# Minibinder changes against nucleoside 2-deoxyribosyltransferase

The target was a nucleoside 2-deoxyribosyltransferase from Bacillota, possibly a single domain of it.

Target sequence: MKFYIASGLQNHEQVRSLAKLLKNSGWTHTYDWTSLLYDRTSHVSEKTTDIETLRHIGEQEYNGVKQADVVIILTPQGRGTHTEFGMAIALGKIIYLCHEDDTYFKCDDNTSAFYWLPEVKHLIGNTDYIAAQLLKACFHPHLKA

Starting binder sequence: SDRKMAEDALEFLEEFEREKYPEYVKKYKPQGEPESVLAVMKGFFELYKNGEMSFEEFKEFMKYLAMLNAEALKAFIEYIRKLLQ

Here is the predicted structure of the unmutated complex.
């Protein structure tokens, strides 16, 4: 399975943790955008980068979504995250919208009509639970020999 | 009960490790980090305990994960032993 994780920059630690669990279970990370965020003293943010660098980042993230079998929305916050969510819907990807609690899954100001489309699946739990559910739902262990 | 499910899991995994462990060393290259594979094993055990994964599914996934990393299998067996103490 090829996967892409969409999330806010501030959530990079959880993104790395989830990606690590999936990769160590045999899945392929299409594009790890957290690779641009090693620490705050050595890394370029969107606010301090030029347009050509932004174009390149955008192309990398778009190609990452396009190549994925599964697009995982890990906490639906931020413009980039929602843009990638829209791409995943339009491209017909397997989509999991994930968060540790029910914040985004109640009929209030935190949700979106798009979260409730039939093709958008929900996972509520910690990183380990999310990884286990993704592997259960999207992976067929054919190593029966 | 949670205790019975842990006992069933332990019995299966101890037998599997005992009967298949030498084949694992010869047949499969370890992949991934033991800690990460162990975390996924614990996640599947939680799904099994809460009824979201059948015992047969649990056994199939645990065998797959054990092929990725035999150290993780040993660590998980010790984890269940501690839960049953």
């Amino acid at each position: 399975m090829k996967f892409y994780i969409a999330s806010g920059l501030q959530n990079h630690e959880q993104v790395r943790s989830l990606a690590k669990l999936l990769k160590n279970s045999g899945w392929t990370h299409t594009y790890d955008w957290t690779s641009l965020l090693y620490d705050r003293t050595s890394h370029v943010s969107e606010k301090t980068t030029d347009i050509e660098t932004l174009r390149h980042i955008g192309e990398q993230e778009y190609n990452g979504v396009k190549q994925a079998d599964v697009v995982i929305i890990l906490t639906p916050q931020g413009r980039g995250t929602h843009t990638e969510f829209g791409m995943a819907i339009a491209l017909g990807k397997i989509i999991y919208l994930c968060h540790e609690d029910d914040t985004y899954f109640k009929c209030d100001d935190n949700t979106s009509a798009f979260y409730w489309l039939p093709e958008v699946k929900h996972l509520i739990g910690n990183t380990d639970y999310i990884a286990a559910q993704l592997l259960k739902a999207c992976f067929h262990p054919h190593l029966k020999a | 009960s949670d205790r019975k499910m842990a006992e069933d899991a332990l019995e299966f995994l101890e037998e599997f490790e005992r009967e298949k462990y030498p084949e694992y060393v010869k047949k499969y290259k370890p992949q991934g980090e033991p800690e990460s594979v162990l975390a996924v094993m614990k996640g599947f055990f939680e799904l099994y305990k809460n009824g979201e994964m059948s015992f047969e599914e649990f056994k199939e996934f645990m065998k797959y994960l054990a092929m990725l990393n035999a150290e993780a299998l040993k660590a998980f067996i010790e984890y269940i032993r501690k839960l049953l103490q």

All structures and binding effects described here were predicted, and none were measured.

## E52S

The E52S mutant was predicted to bind far more weakly than the starting design. In a binder loop, Glu52 had hydrogen-bonded to the target's Tyr129 and Gln133, with a backbone hydrogen bond to Lys136. The mutant could not be placed reliably, but the short serine may have left this polar patch unsatisfied, with nothing nearby compensating.

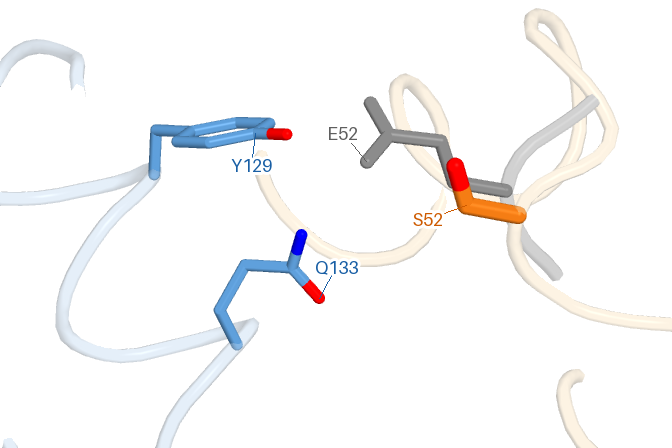
E52S near Tyr129 and Gln133, with the old side chain in gray, the new one in orange and target residues in blue. Each close-up shows one of several predicted models, with close polar atoms joined by dashes; only those that persist from model to model count as bonds in the text.

## S36K/G43M/L68A

S36K/G43M/L68A was computed to be strongly unfavorable. In binder helix 2, Ser36 had hydrogen-bonded to the target's Asn24 and Gly43 had grazed Ala132, while Leu68, in a loop, had rested on the target's Ser25. No dependable complex emerged. Crowding from the longer side chains and lost packing from the shorter one were both possible causes.

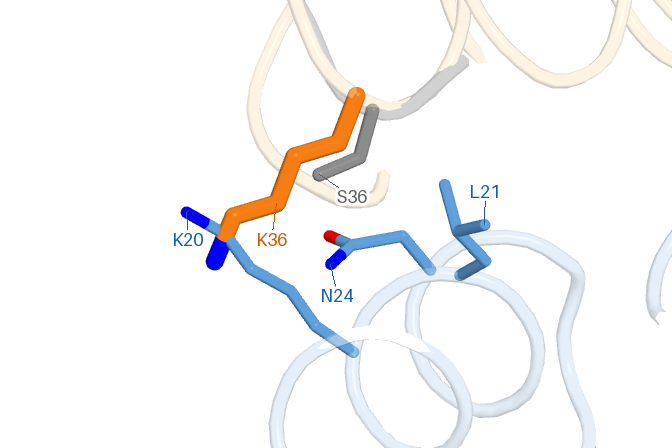
S36K near the target's Lys20, Leu21 and Asn24, with the mutant laid onto the earlier design's pose.

## L47E

With L47E, predicted binding was much weaker. Leu47 in binder helix 2 had packed against the target's Tyr129, Ala132 and Gln133. The mutant's position was uncertain, though burying a carboxylate against an aromatic ring and a methyl group would likely be costly.

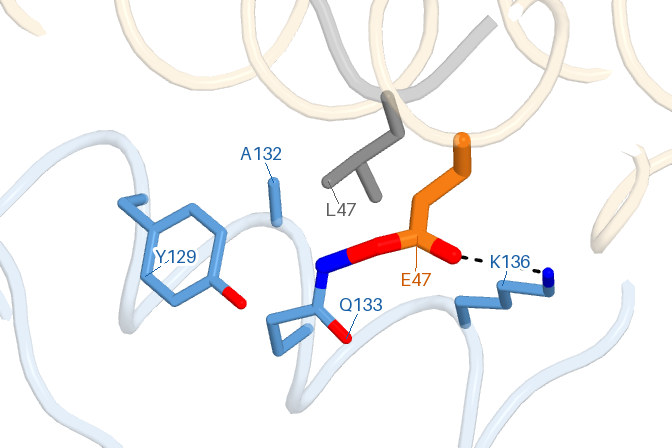
L47E beside the target's Tyr129, Ala132, Gln133 and Lys136.

## F44L

The F44L mutant was predicted to bind more tightly and became the running best. Phe44 in binder helix 2 had contacted the target's Ala132 and Leu135, whereas leucine kept only Ala132. Elsewhere, the binder's Glu60 met the target's His142 and its Leu65 met Ser25, while Val40 left the target's Leu135 and Tyr64 left Leu143. The smaller hydrophobic side chain may have let the helices settle more comfortably.

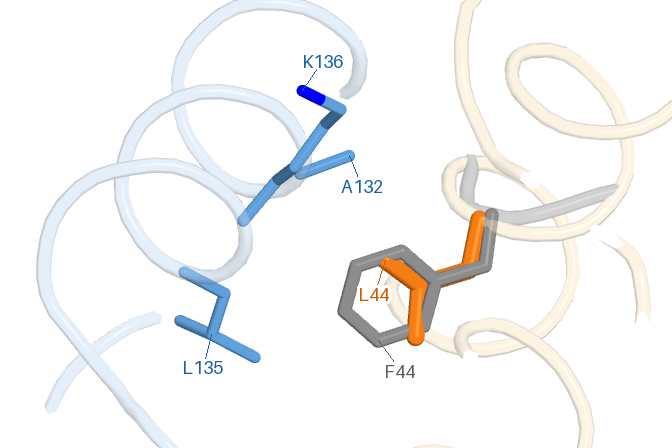
F44L with the target's Ala132, Leu135 and Lys136.

## A39Y

A39Y made the binder far less likely to bind, by the model. At this helix 2 position, alanine and tyrosine alike only brushed the target's Leu21 and Asp128, so the ring added no real packing. The binder's Tyr64 also lost its packing on the target's Ser25. These small differences did not explain so large a drop.

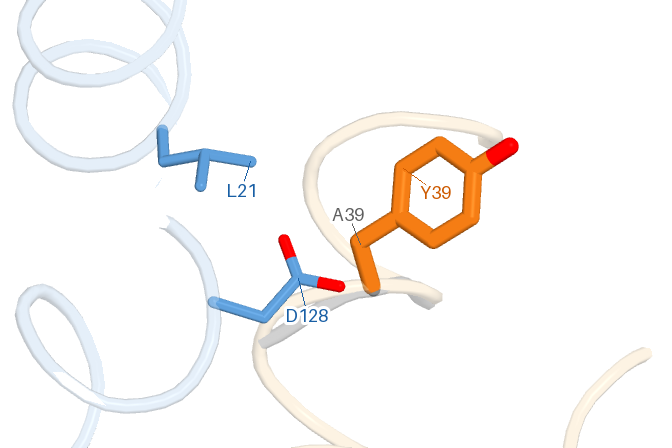
A39Y near the target's Leu21 and Asp128.

## L65A

Predicted binding fell sharply with L65A. In the running best, Leu65 in binder helix 3 lay against the target's Ser25, and the mutant had no trustworthy binding arrangement. Trimming leucine to a methyl group may have removed support for the interface or for the binder's own fold.

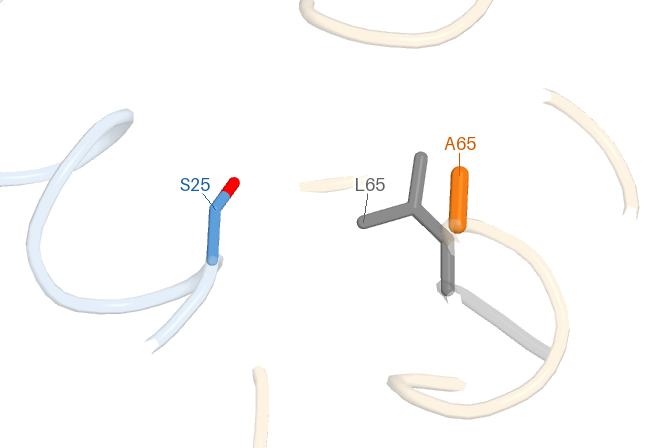
L65A next to the target's Ser25.

## E33R/V37I/L47Q

The E33R/V37I/L47Q mutant was predicted to bind much more weakly. The binder's loop residue Glu33 had formed a salt bridge with the target's Lys20 and a backbone hydrogen bond to Asn24, which the binder's Val37 only skimmed. Leu47 had covered the target's Tyr129, Ala132, Gln133 and Lys136. With no reliable complex, neither the charge reversal nor the polar glutamine could be singled out, although both were plausible liabilities.

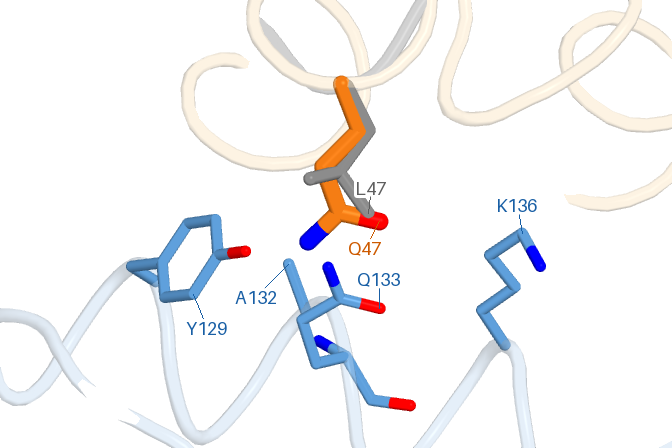
L47Q near the target's Tyr129, Ala132, Gln133 and Lys136, with the mutant laid onto the earlier design's pose.

## G43H

G43H was computed to be highly unfavorable. Gly43 in binder helix 2 had made only glancing contact with the target's Ala132, and the mutant found no convincing placement. An imidazole ring was probably too large for the gap between the binder and target helices.

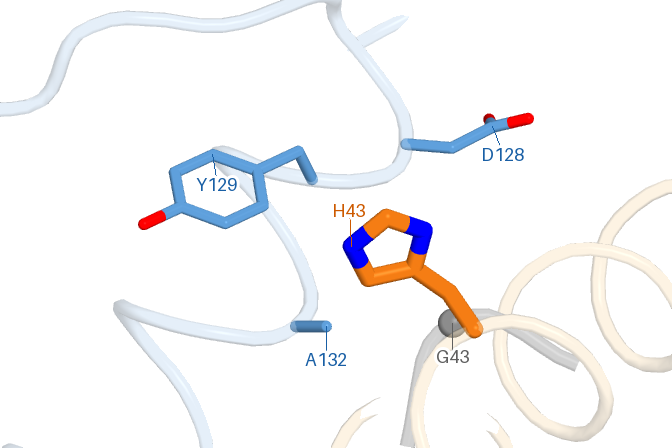
G43H facing the target's Asp128, Tyr129 and Ala132.

## E60K/F61W/L68S

For E60K/F61W/L68S, predicted binding was far weaker. In binder helix 3, Glu60 had leaned on the target's His142, and Phe61 had nestled among Leu135, Lys136, Phe139 and Pro141. The binder's Leu68 had contacted Ser25. The mutant's placement was unresolved. Tryptophan may have overfilled the site, or serine may have given up useful packing, but the changes could not be separated.

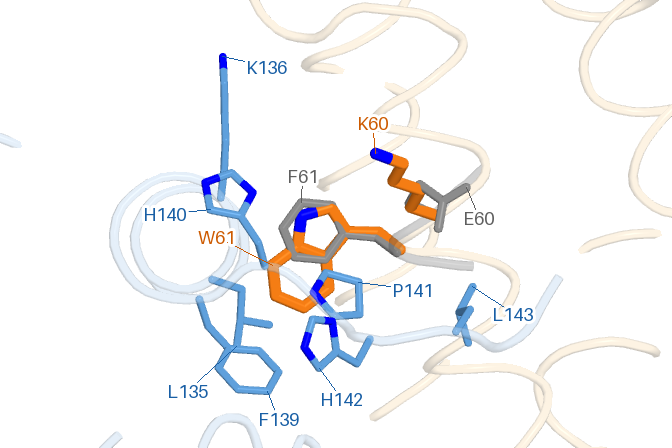
F61W and E60K near the target's Leu135, Lys136 and the stretch from Phe139 to Leu143.

## E52N

E52N left predicted binding essentially unchanged and was not kept. Asparagine lost the hydrogen bonds that Glu52 had made to the target's Tyr129, Gln133 and Lys136, staying only loosely near Tyr129 and Lys136. Other binder residues took over: Glu46 packed on Tyr129, Asn50 hydrogen-bonded to it, and Glu57 formed a salt bridge with Lys136. This compensation may explain why asparagine was tolerated where serine, in the starting design, was not.

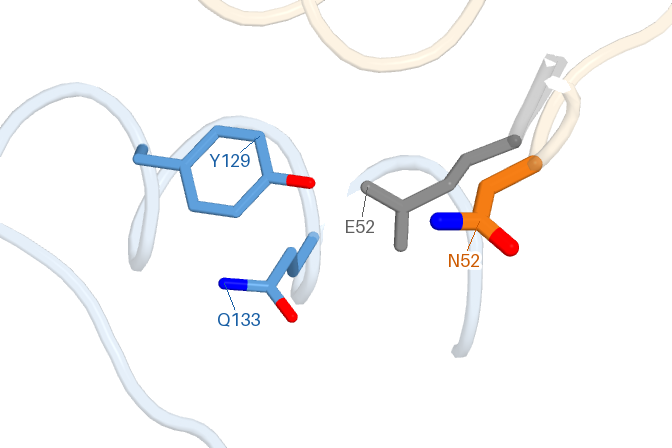
E52N beside the target's Tyr129 and Gln133.

## E33R

On its own, E33R was computed to be very unfavorable. The binder loop kept its backbone hydrogen bond to the target's Asn24, but the salt bridge to Lys20 gave way to two positive charges close together. Repulsion in place of attraction was the likely cause, and this change could have sufficed to spoil E33R/V37I/L47Q.

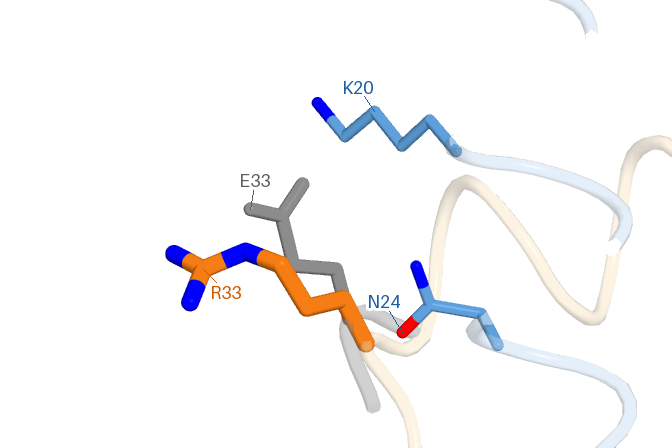
E33R with the target's Lys20 and Asn24.

## L44Q/E52Q/M53Q

By the model, the L44Q/E52Q/M53Q mutant was much less likely to bind. The binder's Leu44 had packed on the target's Ala132, Glu52 had hydrogen-bonded to Tyr129, Gln133 and Lys136, and Met53 had lain along Lys136. No credible complex was obtained. Since position 52 had accepted another amide, the loss of hydrophobic side chains at 44 and 53 was a reasonable but unproven explanation.

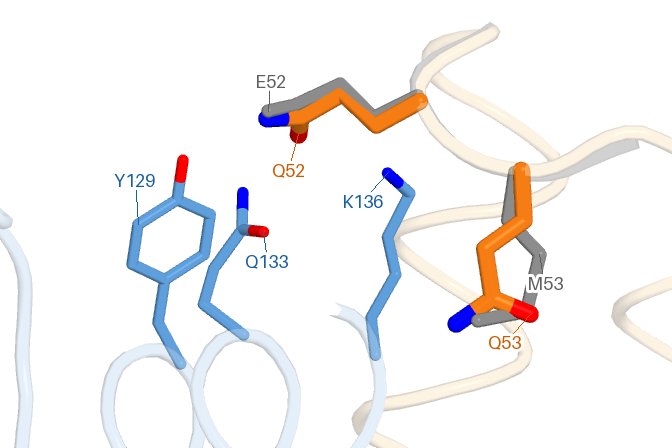
E52Q and M53Q near the target's Tyr129, Gln133 and Lys136, with the mutant laid onto the earlier design's pose.

## G43A

With G43A, predicted binding was much stronger, and this mutant became the running best. Where glycine had hardly reached the target's Ala132, alanine packed against Asp128. The binder's Leu47 lost contact with the target's Lys136, and Glu60 with His142. A methyl group probably filled a gap too narrow for histidine, and alanine's greater helix propensity may also have steadied helix 2.

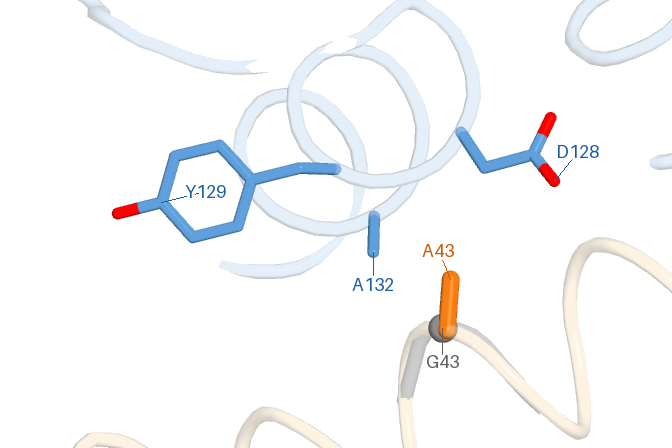
G43A facing the target's Asp128, Tyr129 and Ala132.

## V37I/V40L/A66L

V37I/V40L/A66L was computed to be favorable, and all three changes were carried forward. In binder helix 2, Leu40 kept valine's contact with the target's Leu21 and also reached Ser25, while Ile37 only grazed Asn24, on which Val37 had by then been packing. Position 66 in helix 3 had no stable target contact before or after. The binder's Glu33 gained packing on Asn24, and Leu65 left Ser25. Leucine's longer reach at 40 may have helped, but no mutant isolated it.

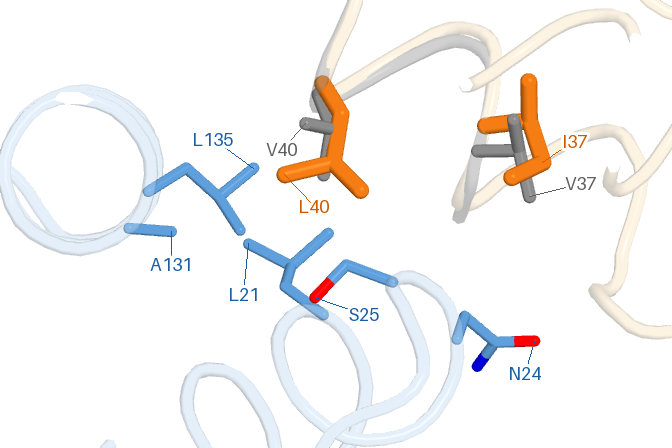
V40L and V37I near the target's Leu21, Asn24, Ser25, Ala131 and Leu135.

## A9V

The A9V mutant was predicted to bind about as well as the running best, which stayed in place. Neither residue at this position in binder helix 1 made lasting contact with the target, consistent with a neutral result.

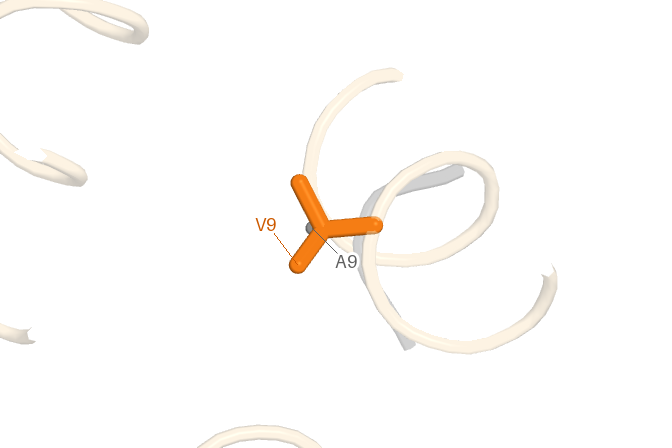
A9V, with no target residue close enough to be drawn.

## E33R/L40Y/F61R

E33R/L40Y/F61R weakened predicted binding severely. The binder's Glu33 had engaged the target's Lys20 and Asn24, Leu40 had covered Leu21 and Ser25, and Phe61 had sat against Leu135, Lys136 and Pro141. The mutant could not be positioned with confidence. Arginine at 61 would bring a charge into a largely nonpolar site beside a lysine, but E33R had already been damaging alone, so the other changes could not be judged.

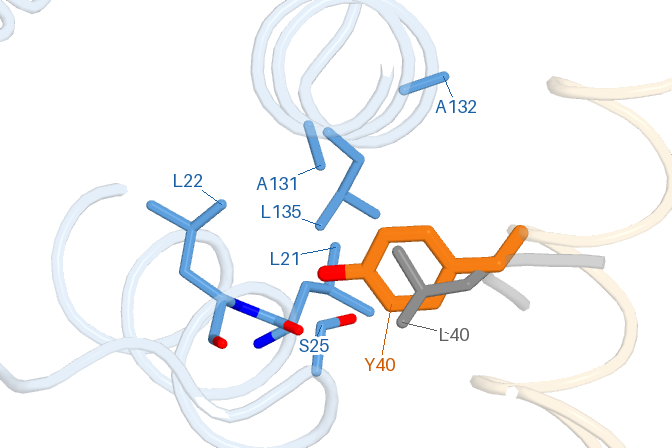
L40Y among the target's Leu21, Leu22, Ser25, Ala131, Ala132 and Leu135.

## A43V

The A43V mutant was predicted to bind far more weakly. Valine extended the contact at this binder position from the target's Asp128 to Tyr129 and Ala132. However, the binder's Leu40 shifted from Leu21 and Ser25 to Ala131 and Ala132, and Leu47 came off Tyr129. The branched side chain apparently pushed helix 2 out of position, gaining contact locally at its neighbors' expense.

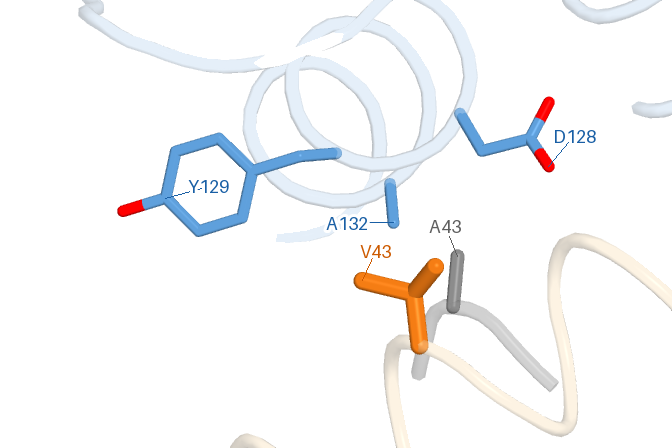
A43V against the target's Asp128, Tyr129 and Ala132.

## E60K

Predicted binding hardly moved with E60K, and the change was not retained. Glu60 in binder helix 3 had rested on the target's Pro141, whereas lysine only skimmed Pro141 and His142. This contact seemed dispensable, which suggested that the other changes had driven the loss in E60K/F61W/L68S.

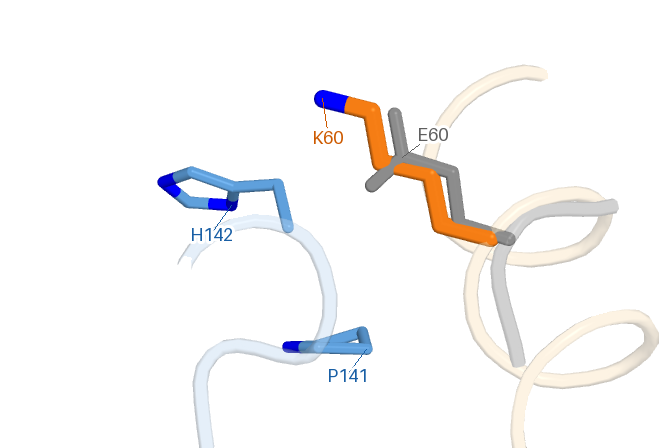
E60K near the target's Pro141 and His142.

## L40Y

L40Y alone was computed to be strongly unfavorable. Leu40 in binder helix 2 had fitted against the target's Leu21 and Ser25, and the mutant yielded no reliable complex. A site that accepted valine and leucine probably lacked room for a rigid ring with a polar tip.

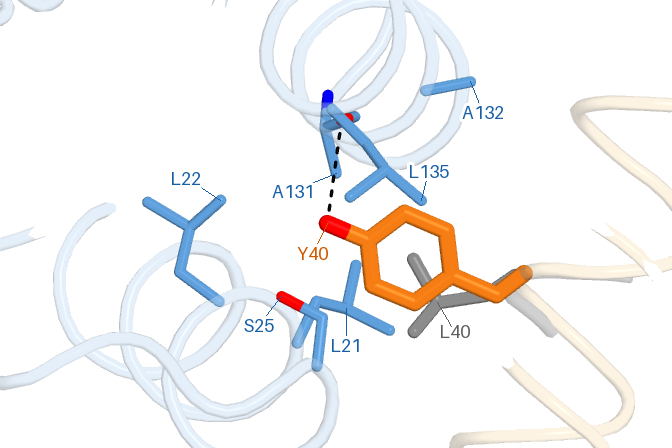
L40Y with the target's Leu21, Leu22, Ser25, Ala131, Ala132 and Leu135.

## The final design

The best design overall combined V37I, V40L, G43A, L44 from F44L, and A66L. It was predicted to bind far more tightly than the starting design, with a confidently modelled interface.

Final binder sequence: SDRKMAEDALEFLEEFEREKYPEYVKKYKPQGEPESILALMKALFELYKNGEMSFEEFKEFMKYLLMLNAEALKAFIEYIRKLLQ

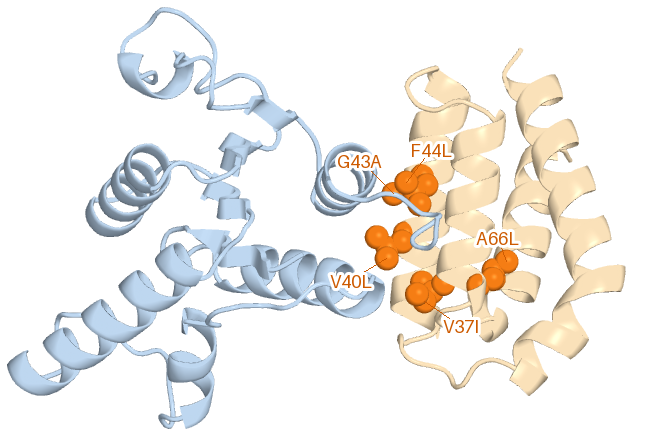
The final complex, with the target in pale blue, the binder in pale orange and side chains that differ from the start as orange spheres.

## What this target wants from a binder

The predictions favor a close, aliphatic face on binder helix 2: Leu40 against the target's Leu21 and Ser25, Ala43 against Asp128, Leu44 against Ala132, and Leu47 against Tyr129, Ala132 and Gln133. Size mattered most clearly at 43, where alanine outperformed both glycine and valine, and at 44, where leucine outperformed phenylalanine.

Polar anchors flank this face. The predictions favor an acidic residue at binder position 33, opposite the target's Lys20, with Ser36 hydrogen-bonding to Asn24. At the other end, the target's Tyr129 and Lys136 appear to need polar partners, supplied by Glu52 or its neighbors.

The binder's Met53, Phe61, Tyr64 and Leu68 completed the modelled interface, though none was changed alone. Met53 and Phe61 covered the target's Lys136, with Phe61 also reaching Leu135 and Pro141. Tyr64 packed on Phe139 and hydrogen-bonded to the backbone of Ser25, where Leu68 also rested.

Binder positions 9 and 60 tolerated the single changes tried. The predictions argue against arginine at 33, aromatic rings at 39, 40 or 43, a negative charge at 47, serine at 52 and shortening Leu65 to alanine.